Student: The target is a jacalin-type lectin domain-containing protein from the fig, Ficus carica: MYIAKVGPWGGSGGRAWDDKSHTGINTIYLSHGDCIGSFQVIYRNQGSQPIIGVKHQCGADGFKDETIGLGVGEVIVKVSGYFGSARQHTVVRSLTFTTNRRTYGPYGKQEGEHFDFPIQRGVIVGFFGATGDVLDSIGFHLSC

The starting design is a nanobody, numbered sequentially along its chain: EVQLVESGGGLVQAGGSLRLSCVASGIGLKIDYMAWYRQPPGNERDWVATIFKRETFFADSVKGRFTVSRDNAKNTLYLQMNSLEPEDTATYYCWDQENQIWGQGTLVTVSS

The two are predicted to dock like this:
């Protein structure tokens, strides 16, 4: 099996981060308004304590918090969204996570350049990106 | 300095229940990310449960039988153990992830 990097989508600003690879996604926390602000993932850790990923953000600025809890057997089958100008930078404007059961989102504002990545084979095992005041870019690690 | 003190352990019959407490003390303490572990006699510590913000997570062996709750006013984490089995016999420890601190443990013995 191998791990592939997919993305990132967004701008070149912010400070890069990489949660690395784990065994799957349990929960995604994010905040949003006119763009995506913070991003934090709780990862599955086969038979052991979950891995609480670092909260990627720079302070609170009145965005709405969302929790995306994935159930047993629920996996992300598409990541989509928008990136473009906000807050004087190219940033992630909107995110939508589609699973085999439902659609979470859209979060943020669907303005700018659209991206749409259907996952035909494999599972998301980690996220990476860059964050300044808000989420500048996002991508993920795909285990095939 | 943060300190954790577990209590509520004891001897209980199979099928019974116990509630463990973990009282946290220390200046600037937050109990946002805490866990329960257990160490069966002669074995290594095994993860039991975690609370992070408002989410709870459980090892498969205890799912549906154990629950975790928190009382922020008392800085106390609880582990409610129901339908206890002899294999649940262990010393139970609470763990504070942020400060990387263990409590001293409380012994639970489940008899047949």
């Amino acid at each position: 099996m191998y791990i592939a990097k997919v993305g990132p989508w967004g701008g070149s600003g912010g400070r890069a981060w990489d949660d690395k690879s784990h065994t799957g996604i349990n929960t995604i926390y994010l905040s949003h308004g006119d763009c995506i602000g913070s991003f934090q993932v709780i990862y599955r850790n086969q038979g052991s304590q979950p891995i609480i990923g670092v909260k990627h953000q720079c302070g609170a600025d009145g965005f709405k918090d969302e929790t995306i809890g994935l159930g047993v057997g629920e996996v992300i089958v598409k990541v989509s969204g928008y990136f473009g100008s906000a807050r004087q930078h190219t940033v992630v404007r909107s995110l939508t996570f589609t699973t085999n059961r439902r659609t979470y989102g859209p979060y943020g504002k669907q303005e700018g350049e659209h991206f749409d990545f259907p996952i035909q084979r494999g599972v998301i095992v980690g996220f990476f990106g860059a964050t300044g005041d808000v989420l500048d870019s996002i991508g993920f690690h795909l285990s095939c | 300095e943060v300190q954790l003190v577990e209590s509520g352990g004891g001897l209980v019959q199979a099928g019974g229940s116990l509630r463990l407490s973990c009282v946290a003390s220390g200046i600037g303490l937050k109990i946002d990310y805490m866990a329960w572990y257990r160490q069966p006699p002669g074995n290594e510590r095994d993860w039991v449960a975690t609370i992070f913000k408002r989410e709870t997570f459980f090892a498969d062996s205890v799912k549906g039988r154990f629950t975790v709750s928190r009382d922020n006013a008392k800085n106390t984490l609880y582990l409610q153990m129901n339908s206890l089995e002899p294999e649940d016999t262990a010393t139970y420890y609470c763990w504070d992830q942020e400060n990387q601190i263990w409590g001293q443990g409380t012994l639970v013995t489940v008899s047949s």

How does it sit?

Tutor: All structures and binding effects here are inferred by computation, not observed. Framework W47 rests against the target's loop at S48, Q49 and P50, and framework Y37 hydrogen-bonds to that Q49. Y33 in CDR1 lies on target I52. In CDR2, F52 covers target Y29, I42 and I52, while F57 meets target N26, I42 and P50. Each trial is compared with the reference, the best design so far.

Student: Should T50S, in CDR2, go into affinity maturation?

Tutor: Yes, it is predicted to boost binding and becomes the reference. Threonine grazes target Q49 and P50, and serine grazes only P50. No new contact explains the gain, though dropping a methyl group may ease a tight fit.

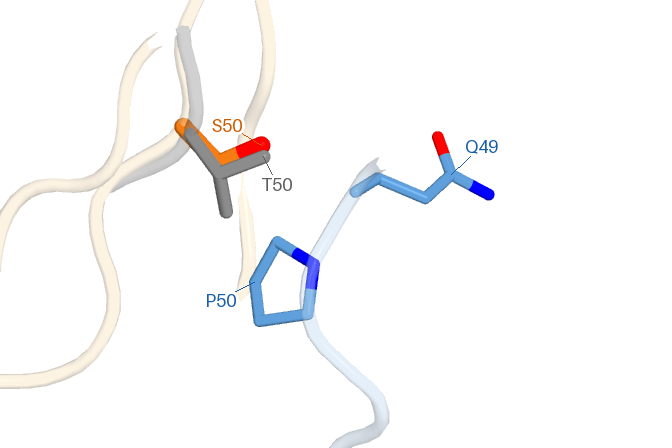
T50S beside target Q49 and P50, with the old side chain gray, the new one orange and target residues blue. Each close-up shows one of several predicted models, with close polar atoms joined by dashes; the description keeps to bonds found in a majority of the models.

Student: Gain, loss or no change from F57Y?

Tutor: A predicted loss. Tyrosine keeps phenylalanine's packing on target I42 and P50, reaches N26 and hydrogen-bonds to T27. The added contacts don't explain the result, but a hydroxyl may cost more to pull from water than its bond repays.

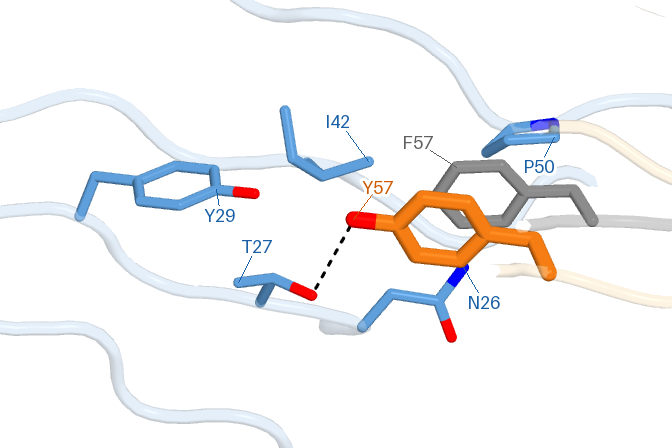
F57Y with target N26, T27, Y29, I42 and P50.

Student: Give me a call on A35S, in CDR1: keep, cut or indifferent?

Tutor: Keep; modelled binding improves, and this is the new reference. Alanine has no lasting contact, whereas serine hydrogen-bonds to target Q49. Binder Q97 now bonds to Q49 too, and Y33 to the backbone of target P50. Binder F52 loses its packing on target Q40, and K53 on target Y29. Better pairing of the polar loop plausibly outweighs that.

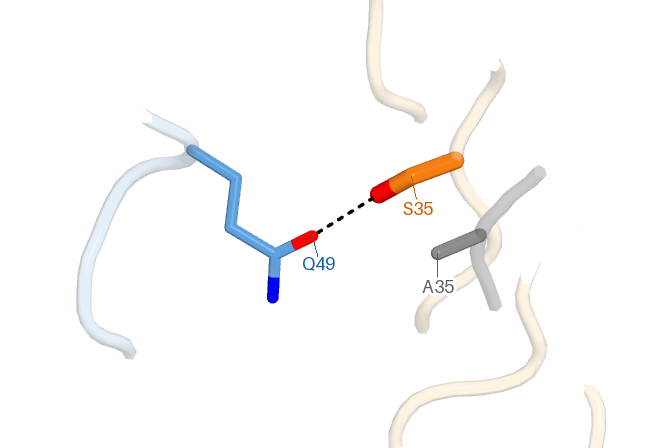
A35S with target Q49.

Student: Is the K53R variant a stronger or weaker binder than the reference?

Tutor: Neither; it is predicted to be about on par, so lysine stays. That CDR2 lysine makes no persistent contact, and arginine only brushes target Q40. Exchanging positive side chains at the periphery seems to matter little.

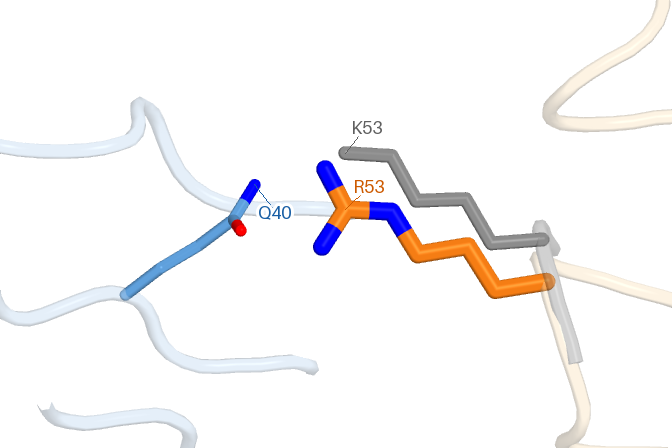
K53R with target Q40.

Student: Would E55R, also in CDR2, strengthen the grip?

Tutor: No, it is predicted to weaken it greatly. Glutamate lies against target Y29, while the arginine variant has no reliable binding pose. The greater length or the positive charge may be at fault.

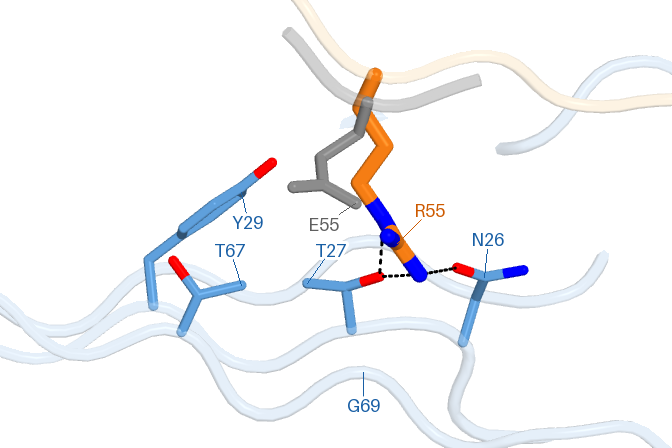
E55R with target N26, T27, Y29, T67 and G69.

Student: Does S35T weaken binding?

Tutor: No, computed binding looks unaffected, and serine stays. Threonine only skims target Q49, and the bonds that S35 and Q97 make to it disappear. Binder Y33 switches its bond from the target's P50 backbone to Q49, while F52 regains target Q40 and K53 regains target Y29. The exchanges apparently balance, so the serine's own bond is not indispensable.

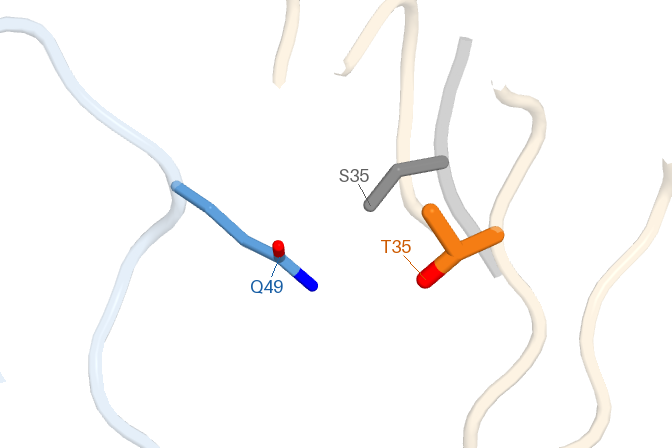
S35T with target Q49.

Student: Should S50W go into the maturation round?

Tutor: No, it is expected to undermine binding severely. Serine lightly touches target Q49 and P50, and with tryptophan no convincing complex emerges. There is probably no room for a large ring against that loop.

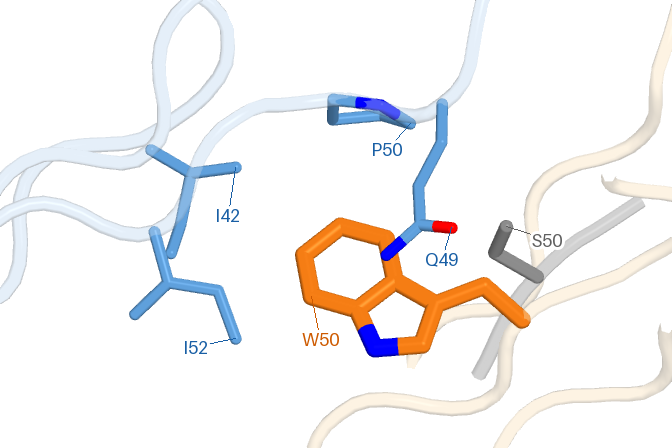
S50W with target I42, Q49, P50 and I52.

Student: And S50D: gain, loss or no change?

Tutor: A large predicted loss. Serine's light contact with the loop gives way to an uncertain pose. Aspartate is much smaller than tryptophan, but may still crowd the site, and burying its charge would be costly.

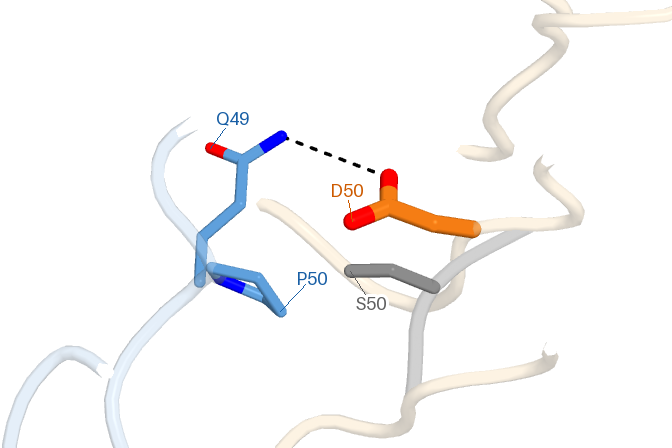
S50D with target Q49 and P50.

Student: Keep, cut or indifferent on F52L?

Tutor: Cut; modelled binding worsens sharply. Phenylalanine spans target Y29, I42 and I52, but the leucine variant cannot be placed with confidence. Leucine is hydrophobic too, so the patch may need a broad, flat ring.

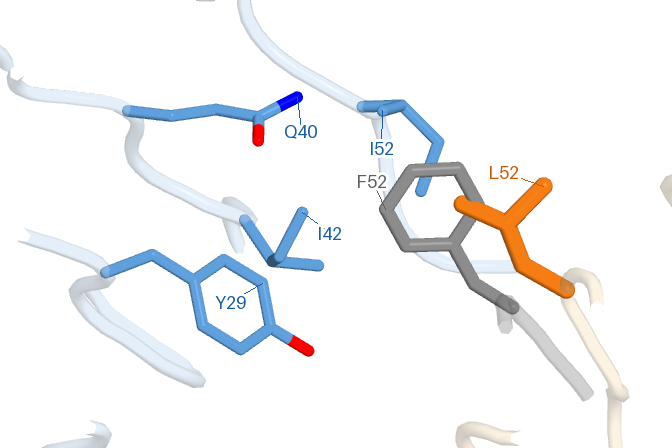
F52L with target Y29, Q40, I42 and I52.

Student: Is the Y33W variant stronger or weaker?

Tutor: Much weaker, by prediction. Tyrosine rests on target Q49 and I52 and bonds to the P50 backbone, whereas tryptophan leaves no dependable pose. It is wider and lacks the hydroxyl, so it probably cannot reproduce that fit.

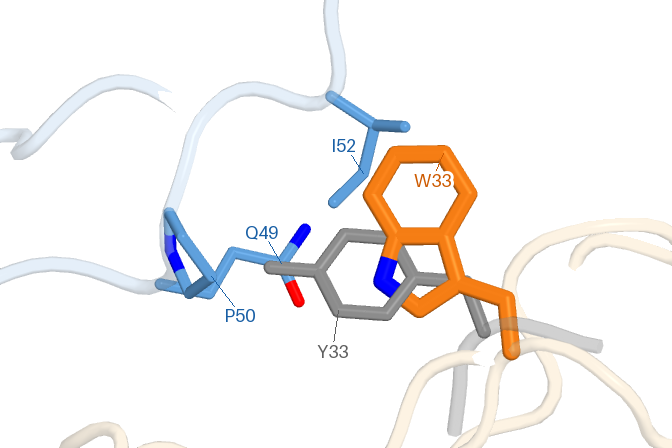
Y33W with target Q49, P50 and I52.

Student: Would F52W tighten the binder's hold?

Tutor: Yes, it is predicted to strengthen binding and becomes the reference. Tryptophan keeps phenylalanine's contacts with target Y29 and I52 but gives up I42. The contacts alone don't account for the gain. A broader aromatic face may cover those residues better, which also fits leucine's poor showing.

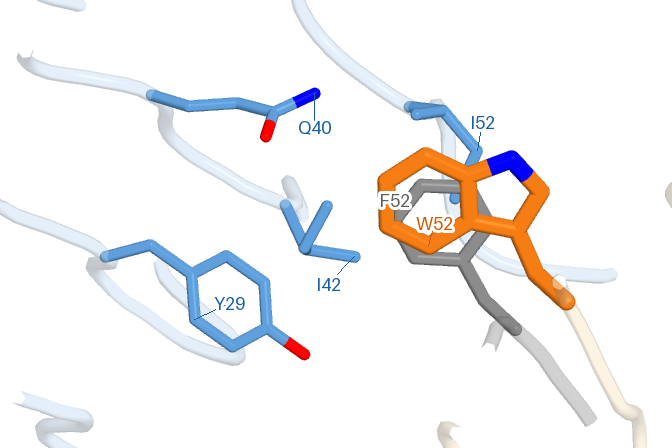
F52W with target Y29, Q40, I42 and I52.

Student: With W52 in place, does F57Y weaken binding?

Tutor: Yes, heavily, in the prediction. Phenylalanine sits on target N26, I42 and P50, and this time tyrosine yields no trustworthy pose. The hydroxyl seems unwelcome in both backgrounds.

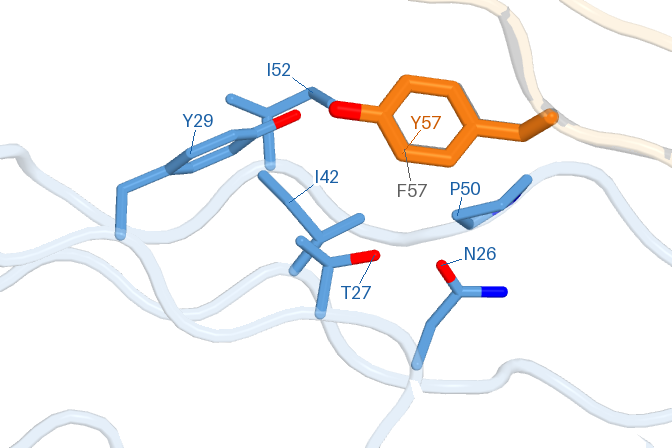
F57Y laid onto the earlier design's pose, with target N26, T27, Y29, I42, P50 and I52.

Student: Does Y33D belong in the maturation round?

Tutor: No, it is expected to undermine binding badly, and the pose becomes uncertain. Aspartate is probably too short to replace tyrosine's packing on target Q49 and I52 or its bond to the P50 backbone. Together with tryptophan, this suggests a need for tyrosine's particular shape and reach.

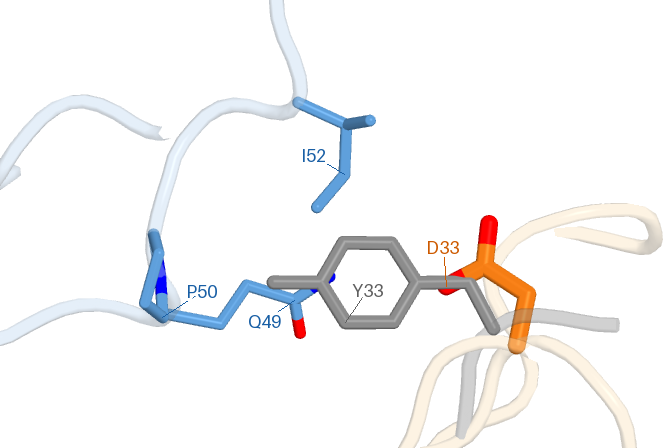
Y33D laid onto the earlier design's pose, with target Q49, P50 and I52.

Student: Gain, loss or no change from S50N?

Tutor: A large computed loss. Serine just touches target Q49 and P50, and asparagine gives no credible complex. Since asparagine is neutral, charge alone cannot explain this position. Limited space fits all the variants, including serine's advantage over threonine.

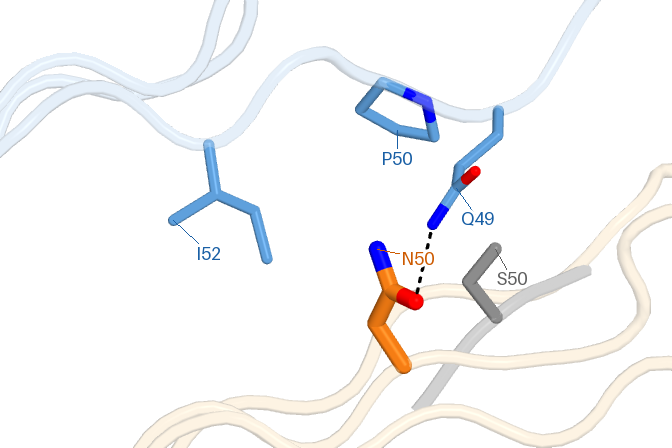
S50N with target Q49, P50 and I52.

Student: What is your call on L29V, in CDR1?

Tutor: Cut; predicted binding worsens greatly, with no well-defined pose. The binder's L29 has no stable target contact, so the interface offers no explanation. It may support the CDR1 loop in a way the shorter, branched valine cannot.

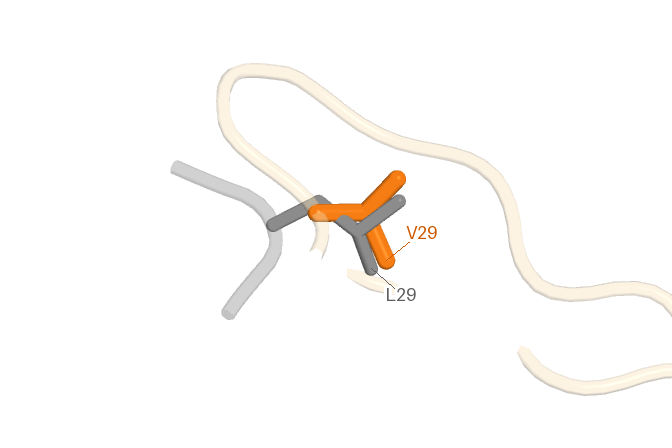
L29V laid onto the earlier design's pose, with no target residue close enough to draw.

Student: Is the E55T variant stronger or weaker than the reference?

Tutor: Neither; the prediction puts it about level, and glutamate stays. Glutamate both packs against and hydrogen-bonds to target Y29, while threonine keeps just the bond. A negative charge therefore seems unnecessary, although arginine shows that not every polar side chain will do.

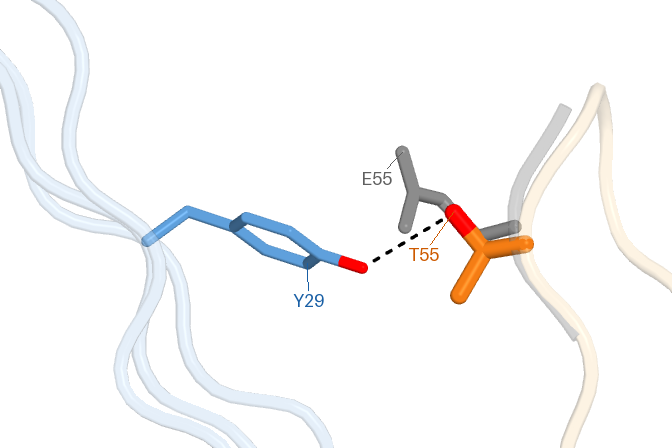
E55T with target Y29.

Student: Which design comes out best overall?

Tutor: The one carrying A35S, T50S and F52W: EVQLVESGGGLVQAGGSLRLSCVASGIGLKIDYMSWYRQPPGNERDWVASIWKRETFFADSVKGRFTVSRDNAKNTLYLQMNSLEPEDTATYYCWDQENQIWGQGTLVTVSS

It is predicted to bind far better than the start, with moderate confidence in the modelled interface.

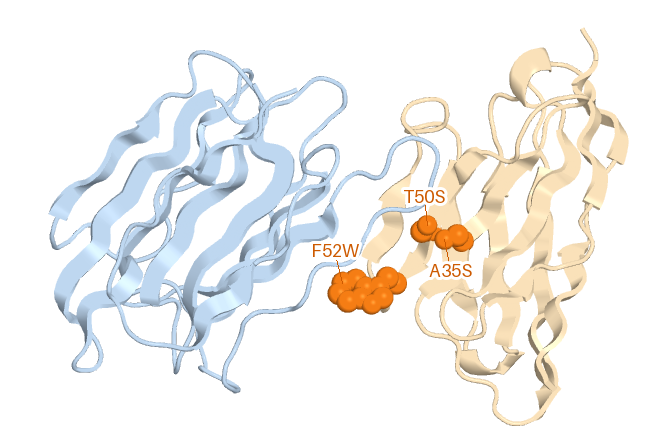
The whole final complex, with the target pale blue, the binder pale orange and side chains that differ from the start as orange spheres.

Student: So what does this target want from a binder?

Tutor: The predictions favor polar partners around its Q49 loop and aromatic cover over the neighboring Y29, I42 and I52. Binder S35, Y37 and Q97 hydrogen-bond to target Q49, and W47 lies along the loop, pairing backbones with target G47. Of these, only position 35 is varied, and threonine serves about as well as serine.

On the binder, they favor tyrosine at 33, serine at 50, a large aromatic at 52, preferably tryptophan, and phenylalanine at 57. Position 55 takes glutamate or threonine as a partner for target Y29, and 53 accepts lysine or arginine.

They argue against tryptophan or aspartate at 33, anything larger than serine at 50, leucine at 52, arginine at 55 and a hydroxyl on the ring at 57. They also favor keeping the binder's L29, even though it makes no steady contact with the target.